Designing an antibody Fv against a Zobellviridae coil containing protein

The target is a coil containing protein from unclassified Zobellviridae.

Target sequence: MSTVYILNRTRLIGENLEMHTRSTQAVCTELDIAHREMMERVADEIGRLARKGAREIYTTPLASNGNGIVIHYDDDEGVPMECYYQISTRELISE

Starting Fv, numbered sequentially along each chain: VH: QVQLQESGPGLVKPSETLSLTCAVSGHSVSDVLWWGWIRQPPGRGLEWIGSIFLGEFTDTNPSLKSRATISVDTSKNQFSLKLNSVTAADTAVYYCARRLGSHSPIDYWGQGTLVTVSS VL: DIQLTQSPSFLSASVGDRVTIICRASQGIRNFLAWYQQKPGKAPKLLIYAAKKLQSGVPSRFSGSGSGTEFTLTISSLQPEDFATYYCQQSFNYPLTFGQGTKVEIK

All structures here are modeled, so read every binding effect as a prediction, not a measurement.

1. Heavy-chain aspartate 31 to asparagine with leucine 100 to tyrosine is a predicted wash against the starting design. Asn31 gives up faint contacts with target Glu18 and His20, and position 100 moves from target Glu18 to Leu17. Heavy-chain Val32 also engages as Leu33 lets go, so the exchanges may cancel. Neither mutation is kept.

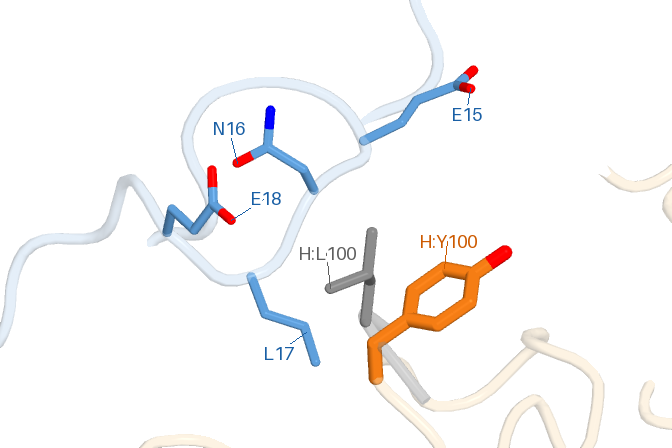
Heavy-chain leucine 100 to tyrosine near target Leu17 and Glu18, with the old side chain gray, the new one orange and target residues blue. Throughout, dashed lines are the polar contacts of just the one model drawn; a bond that most other predictions lack is treated as absent in the text.

2. Next is heavy-chain phenylalanine 53 to leucine with glutamate 56 to aspartate. Predicted verdict: an equivalent binder. Leu53 still rests on target Leu62 and Tyr84 but misses Gln86. The shorter Asp56 keeps the salt bridge to target Arg90 and loses the one to Arg22. The surviving contacts appear to be enough, and the starting design stays.

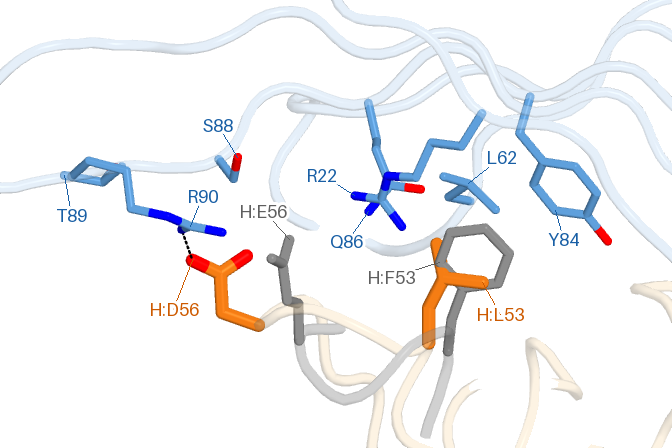
Heavy-chain phenylalanine 53 to leucine and glutamate 56 to aspartate, with target Arg22, Leu62, Tyr84 and Arg90.

3. The mutant with heavy-chain phenylalanine 53 to tyrosine and light-chain arginine 30 to tyrosine shows reduced predicted binding and is dropped. In the starting design, Phe53 lies against target Leu62, Tyr84 and Gln86, and Arg30 against target Tyr58. The mutant cannot be placed reliably, so its contacts are unknown, and either mutation could be responsible.

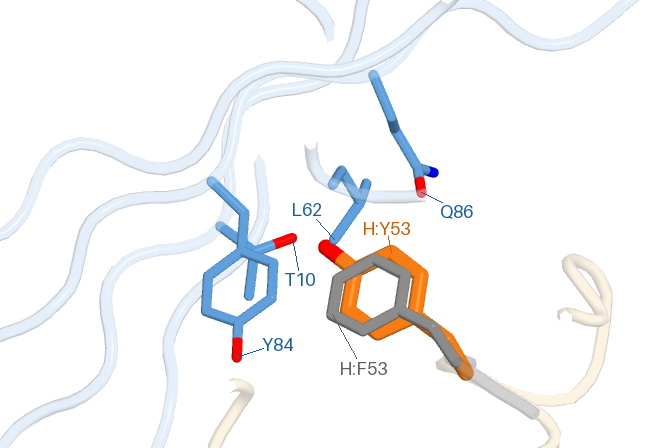
Heavy-chain phenylalanine 53 to tyrosine, with target Leu62, Tyr84 and Gln86.

4. Taken alone, heavy-chain serine 102 to methionine is predicted to give tighter binding than the starting design. This CDR-H3 position keeps its backbone hydrogen bonds to target Glu82 and Tyr84, while the side chain trades a hydrogen bond with Glu82 for packing against target Val70 and His72. Covering that strand surface with a flexible, nonpolar side chain plausibly pays for the trade, even as light-chain Tyr94 leaves target Ser64. Met102 is carried forward.

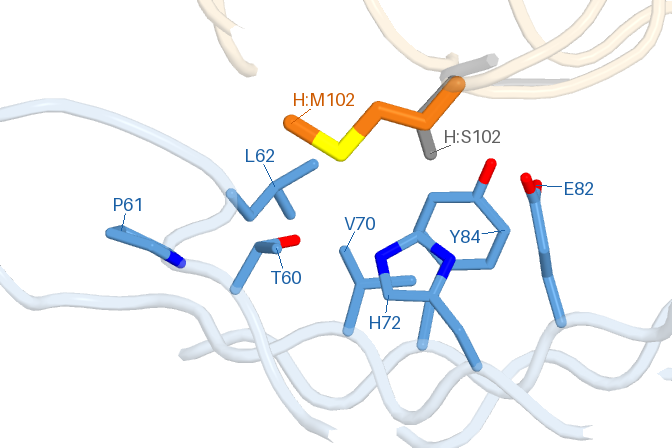
Heavy-chain serine 102 to methionine, with target Val70, His72, Glu82 and Tyr84.

5. Heavy-chain glycine 101 to methionine with histidine 103 to tyrosine is expected to leave binding about as tight as in the best design so far. Where glycine only grazes the surface, Met101 reaches target Leu12, Leu17, Pro80, Met81 and Glu82. Tyr103, however, loses histidine's hydrogen bonds to target Tyr58 and His72, and heavy-chain Val32 again takes over from Leu33. The pair is not kept.

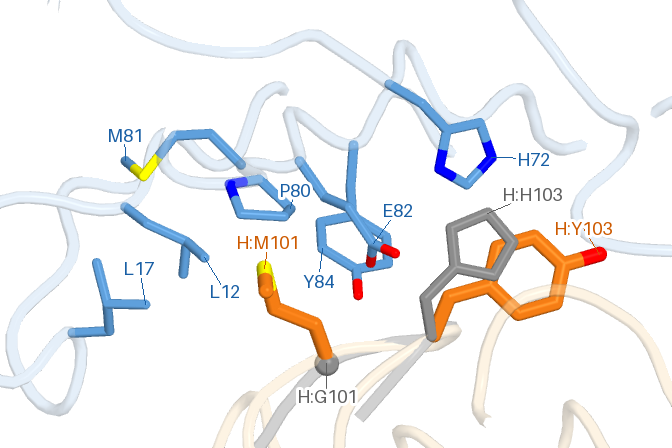
Heavy-chain glycine 101 to methionine and histidine 103 to tyrosine, with target Leu12, Leu17, His72 and Glu82.

6. For heavy-chain histidine 103 to tyrosine by itself, the computed call is worse than the best design so far. Tyr103 retains the packing on target His72 and the backbone bond to Glu82, but not the side-chain hydrogen bonds. Its larger ring may suit this spot poorly, and the comparison suggests that Met101 compensates for it in mutant 5. His103 stays.

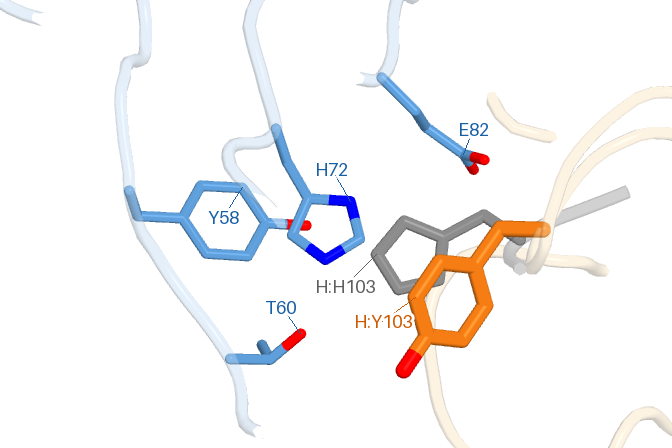
Heavy-chain histidine 103 to tyrosine, with target Tyr58, His72 and Glu82.

7. The predicted outcome for heavy-chain tryptophan 34 to threonine with light-chain arginine 30 to histidine is a large loss. In the best design so far, Trp34 covers target Leu62 and Tyr84 and hydrogen bonds to the latter, while Arg30 forms a salt bridge with target Glu56. Both replacements are probably too small for those jobs, but the mutant has no dependable pose to confirm it. Both are discarded.

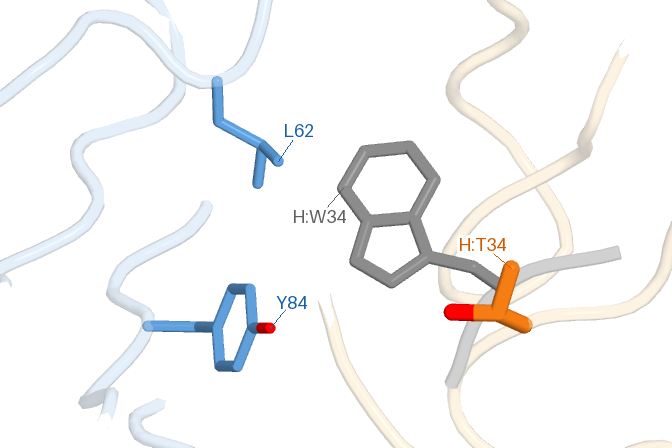
Heavy-chain tryptophan 34 to threonine, with target Leu62 and Tyr84.

8. Next is heavy-chain aspartate 31 to arginine. Predicted verdict: equivalent to the best design so far. A glancing contact with target His20 becomes a backbone hydrogen bond, and the new positive charge finds no steady partner. Charge seems to matter little at this CDR-H1 position, and Asp31 stays.

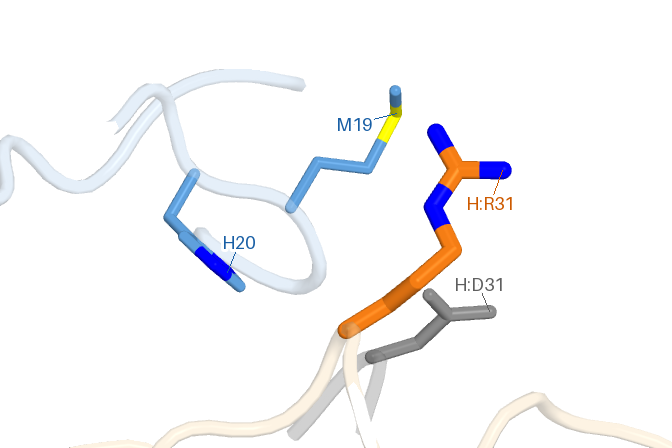
Heavy-chain aspartate 31 to arginine, with target Met19 and His20.

9. The mutant with heavy-chain histidine 103 to tryptophan and light-chain arginine 30 to phenylalanine shows greatly reduced predicted binding and is dropped. It removes the side chains that hydrogen bond to target Tyr58 and His72 and pair with target Glu56. No trustworthy pose emerges. A bulky ring at 103 would fit the suspicion from mutant 6, though the light-chain mutation may contribute.

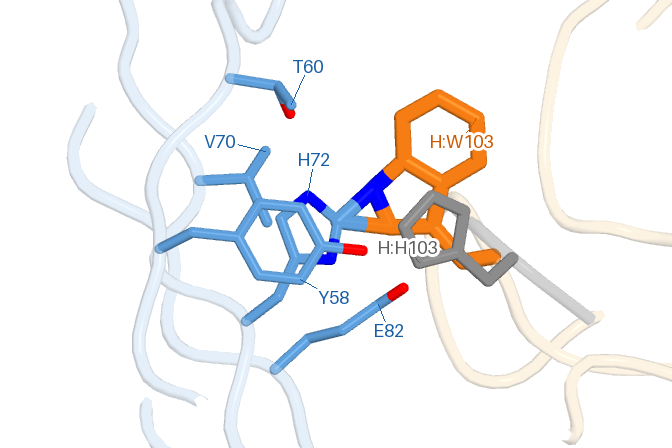
Heavy-chain histidine 103 to tryptophan, with target Tyr58, His72 and Glu82.

10. Taken together, heavy-chain leucine 100 to phenylalanine and light-chain phenylalanine 32 to glutamine are predicted to weaken binding relative to the best design so far. Phe100 spreads beyond target Glu18 to Leu12, Leu17 and Met19, and Gln32 swaps a faint touch on target Tyr58 for Pro80. Heavy-chain Leu33 disengages, but that also happens in neutral mutants, so the contacts do not explain the loss. Neither mutation is kept.

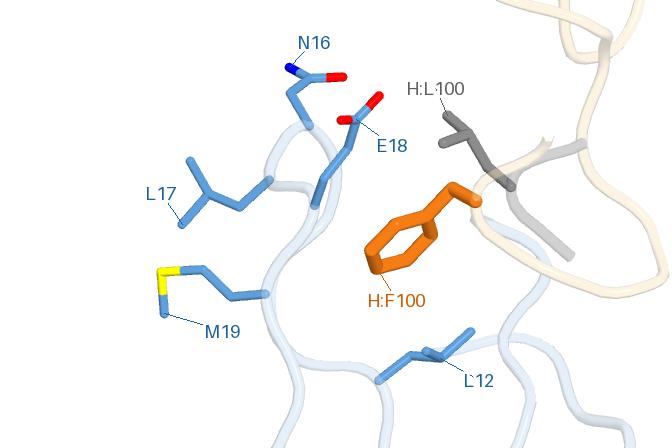
Heavy-chain leucine 100 to phenylalanine, with target Leu12, Leu17, Glu18 and Met19.

11. Heavy-chain leucine 33 to tyrosine is expected to leave binding about as tight as before. Leu33 sits against target Thr10, Leu12, His20 and Tyr84, whereas Tyr33 makes no lasting contact. The pose shifts: light-chain Lys53 gains a salt bridge to target Glu15, and heavy-chain His103 loses its bond to target Tyr58. Leu33 stays, though its packing looks replaceable.

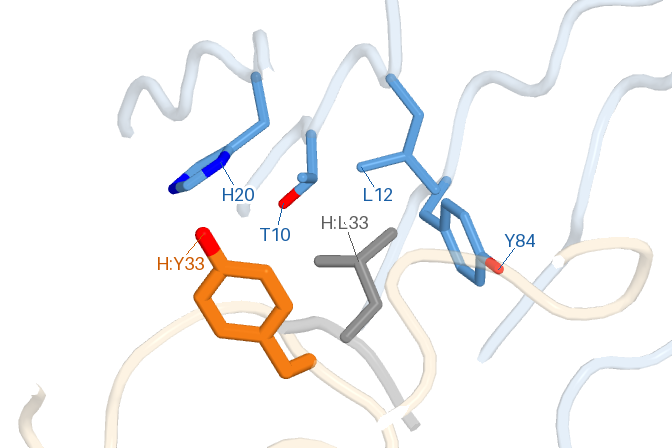
Heavy-chain leucine 33 to tyrosine, with target Thr10, Leu12, His20 and Tyr84.

12. For heavy-chain leucine 100 to proline, the computed call is no difference. Pro100 leans on target Leu17 instead of Glu18, and heavy-chain Arg98 picks up packing against that glutamate. The loop apparently tolerates proline's restricted backbone, and the best design so far is unchanged.

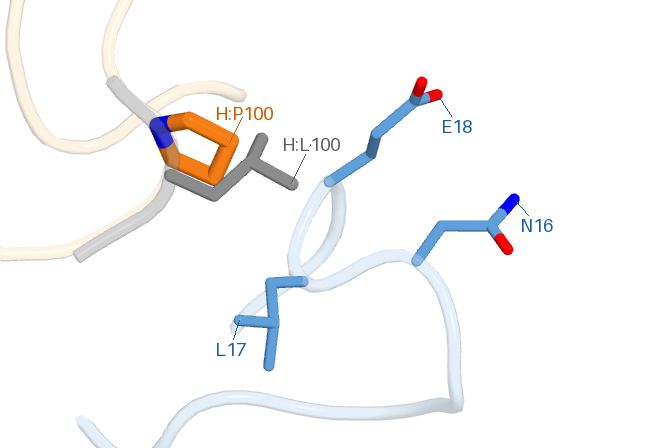
Heavy-chain leucine 100 to proline, with target Asn16, Leu17 and Glu18.

13. The predicted outcome for heavy-chain leucine 33 to phenylalanine with methionine 102 to serine is a wash against the best design so far. Phe33 comes off the target while heavy-chain Val32 takes up target Thr10 and His20. Ser102 regains its side-chain bond to target Glu82 and gives up Val70 and His72. The CDR-H1 rearrangement may offset the loss of methionine, but the effects are not separated. Leu33 and Met102 stay.

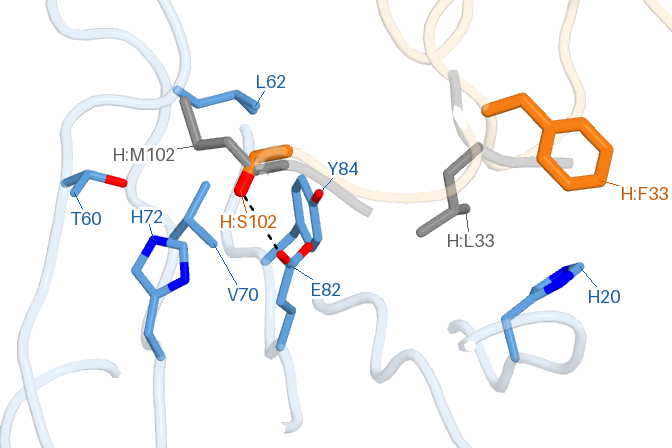
Heavy-chain leucine 33 to phenylalanine and methionine 102 to serine, with target His20, Val70, His72 and Glu82.

14. Next is heavy-chain phenylalanine 53 to aspartate. Predicted verdict: a severely impaired binder. Phe53 covers target Leu62 and Tyr84, and the mutant yields no credible bound arrangement. A short carboxylate probably cannot replace that hydrophobic packing and would be costly to pull out of water. Phe53 stays.

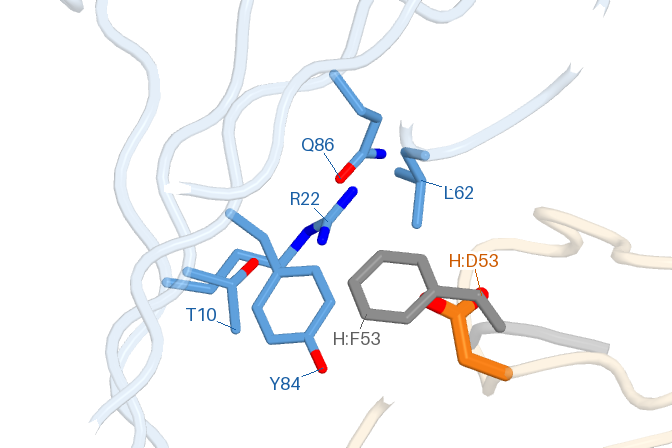
Heavy-chain phenylalanine 53 to aspartate, laid onto the earlier design's pose, with target Leu62, Tyr84 and Gln86.

15. The heavy-chain leucine 100 to isoleucine mutant shows essentially unchanged predicted binding and is not kept. Ile100 holds on to target Glu18 and adds Leu12 and Leu17. As in mutant 10, touching more of the target from this position does not come with a better design.

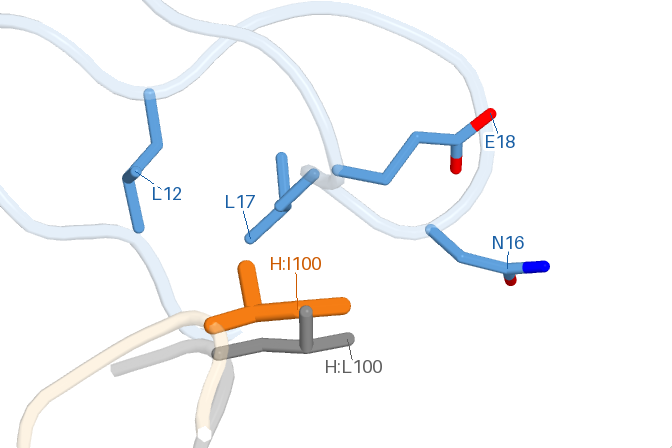
Heavy-chain leucine 100 to isoleucine, with target Leu12, Leu17 and Glu18.

16. Taken together, heavy-chain arginine 99 to tyrosine and histidine 103 to arginine are predicted to give far tighter binding than the best design so far. Position 99 has no stable target contact before or after. Arg103 keeps the packing on target His72 and the backbone bond to Glu82, without histidine's side-chain hydrogen bonds. Heavy-chain Glu56 and Phe57 gain packing on target Ser88 and Ile87, respectively, and heavy-chain Val32 engages in place of Leu33. These contacts hardly explain so large a gain. A flexible cation near target Glu82 or a changed loop shape might help, but neither mutation is tested alone. Both are carried forward.

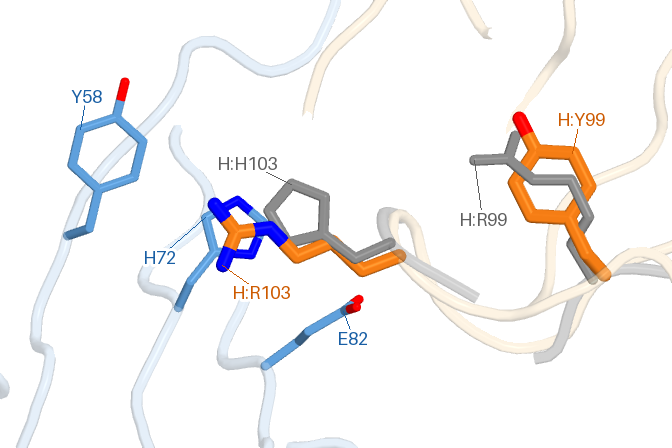
Heavy-chain arginine 99 to tyrosine and histidine 103 to arginine, with target Tyr58, His72 and Glu82.

17. Heavy-chain threonine 58 to valine with aspartate 59 to glutamine is expected to leave the Fv binding more tightly than the best design so far. Position 58 keeps its backbone-to-backbone hydrogen bond with target Ser64. Asp59 bonds to the backbone of target Ala63, whereas Gln59 bonds to that of Pro61 and Leu62 and lies against Leu62 and Ala63. A longer, neutral amide that can donate hydrogen bonds plausibly suits this stretch, though valine may contribute too. Both are carried forward.

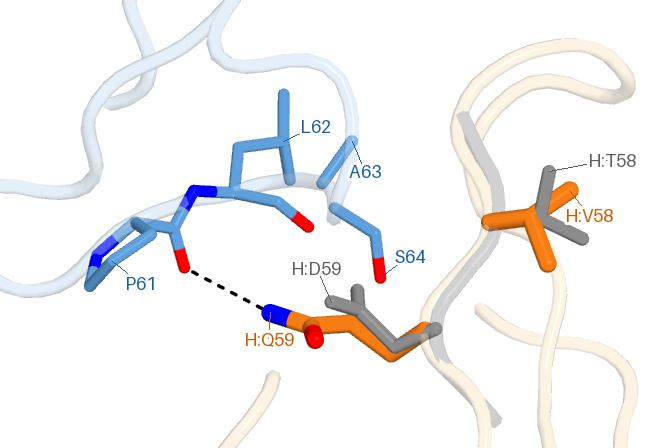
Heavy-chain threonine 58 to valine and aspartate 59 to glutamine, with target Pro61, Leu62, Ala63 and Ser64.

18. For heavy-chain phenylalanine 53 to glutamine with serine 104 to threonine, the computed call is worse than the best design so far. Gln53 keeps target Tyr84 and hydrogen bonds to Gln86 but leaves Leu62, while Thr104 firms up a faint contact with target Leu17. Heavy-chain Phe57 also loses target Leu62 and Ala63, and heavy-chain Val58 loses its bond to target Ser64. A polar residue at 53 may loosen CDR-H2, although Thr104 cannot be ruled out. Neither is kept.

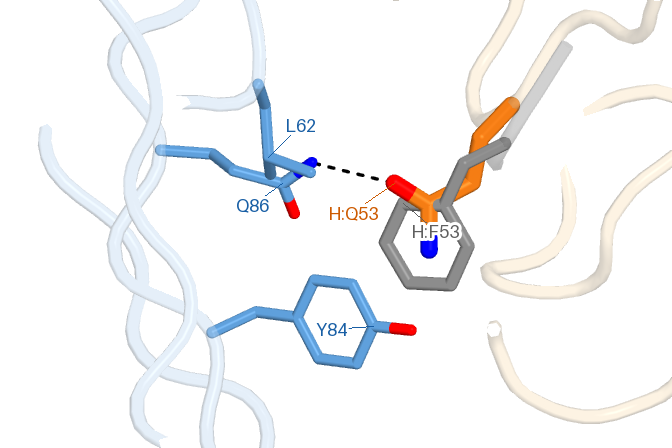
Heavy-chain phenylalanine 53 to glutamine, with target Leu62, Tyr84 and Gln86.

The best design overall is mutant 17, predicted to bind far better than the start. It carries heavy-chain Val58, Gln59, Tyr99, Met102 and Arg103, with the light chain unchanged.

Final Fv: VH: QVQLQESGPGLVKPSETLSLTCAVSGHSVSDVLWWGWIRQPPGRGLEWIGSIFLGEFVQTNPSLKSRATISVDTSKNQFSLKLNSVTAADTAVYYCARYLGMRSPIDYWGQGTLVTVSS VL: DIQLTQSPSFLSASVGDRVTIICRASQGIRNFLAWYQQKPGKAPKLLIYAAKKLQSGVPSRFSGSGSGTEFTLTISSLQPEDFATYYCQQSFNYPLTFGQGTKVEIK

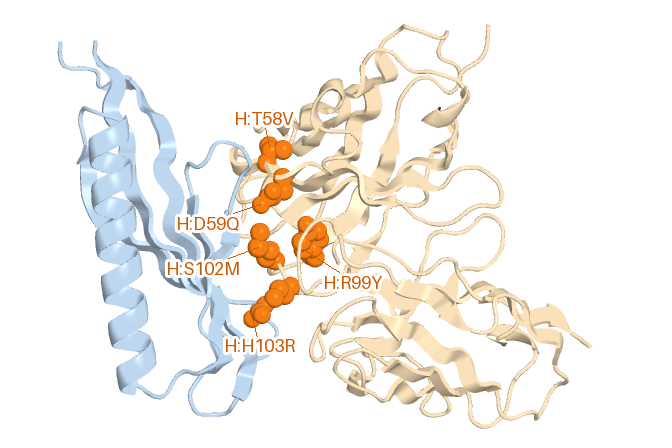
The final complex, with the target pale blue, the binder pale orange and side chains that differ from the start as orange spheres.

The predictions favor hydrophobic cover over target Leu62 and Tyr84, supplied by heavy-chain Trp34 and Phe53, with leucine apparently tolerated at 53. Along the rest of CDR-H2, they favor an acid at 56 facing target Arg90, Phe57 packed against the target, and the Val58 and Gln59 pair bonding to the target backbone between Pro61 and Ser64. In CDR-H3, they favor backbone bonds to target Glu82 and Tyr84, a flexible nonpolar side chain at 102, and Tyr99 together with Arg103, which in the final model hydrogen bonds to target Tyr58 and His72. Light-chain Arg30 and Lys53 add salt bridges in that model, to target Asp74 and Glu15 respectively.

The predictions argue against aspartate at heavy-chain 53 and tyrosine at 103. From paired mutations only, they also suggest avoiding other polar groups at heavy-chain 53, tryptophan at 103, a small residue at 34, and replacement of light-chain Arg30. Heavy-chain 31, 33 and 100 accept several substitutions without predicted benefit, so extra contacts there are not by themselves a reason to keep a mutation.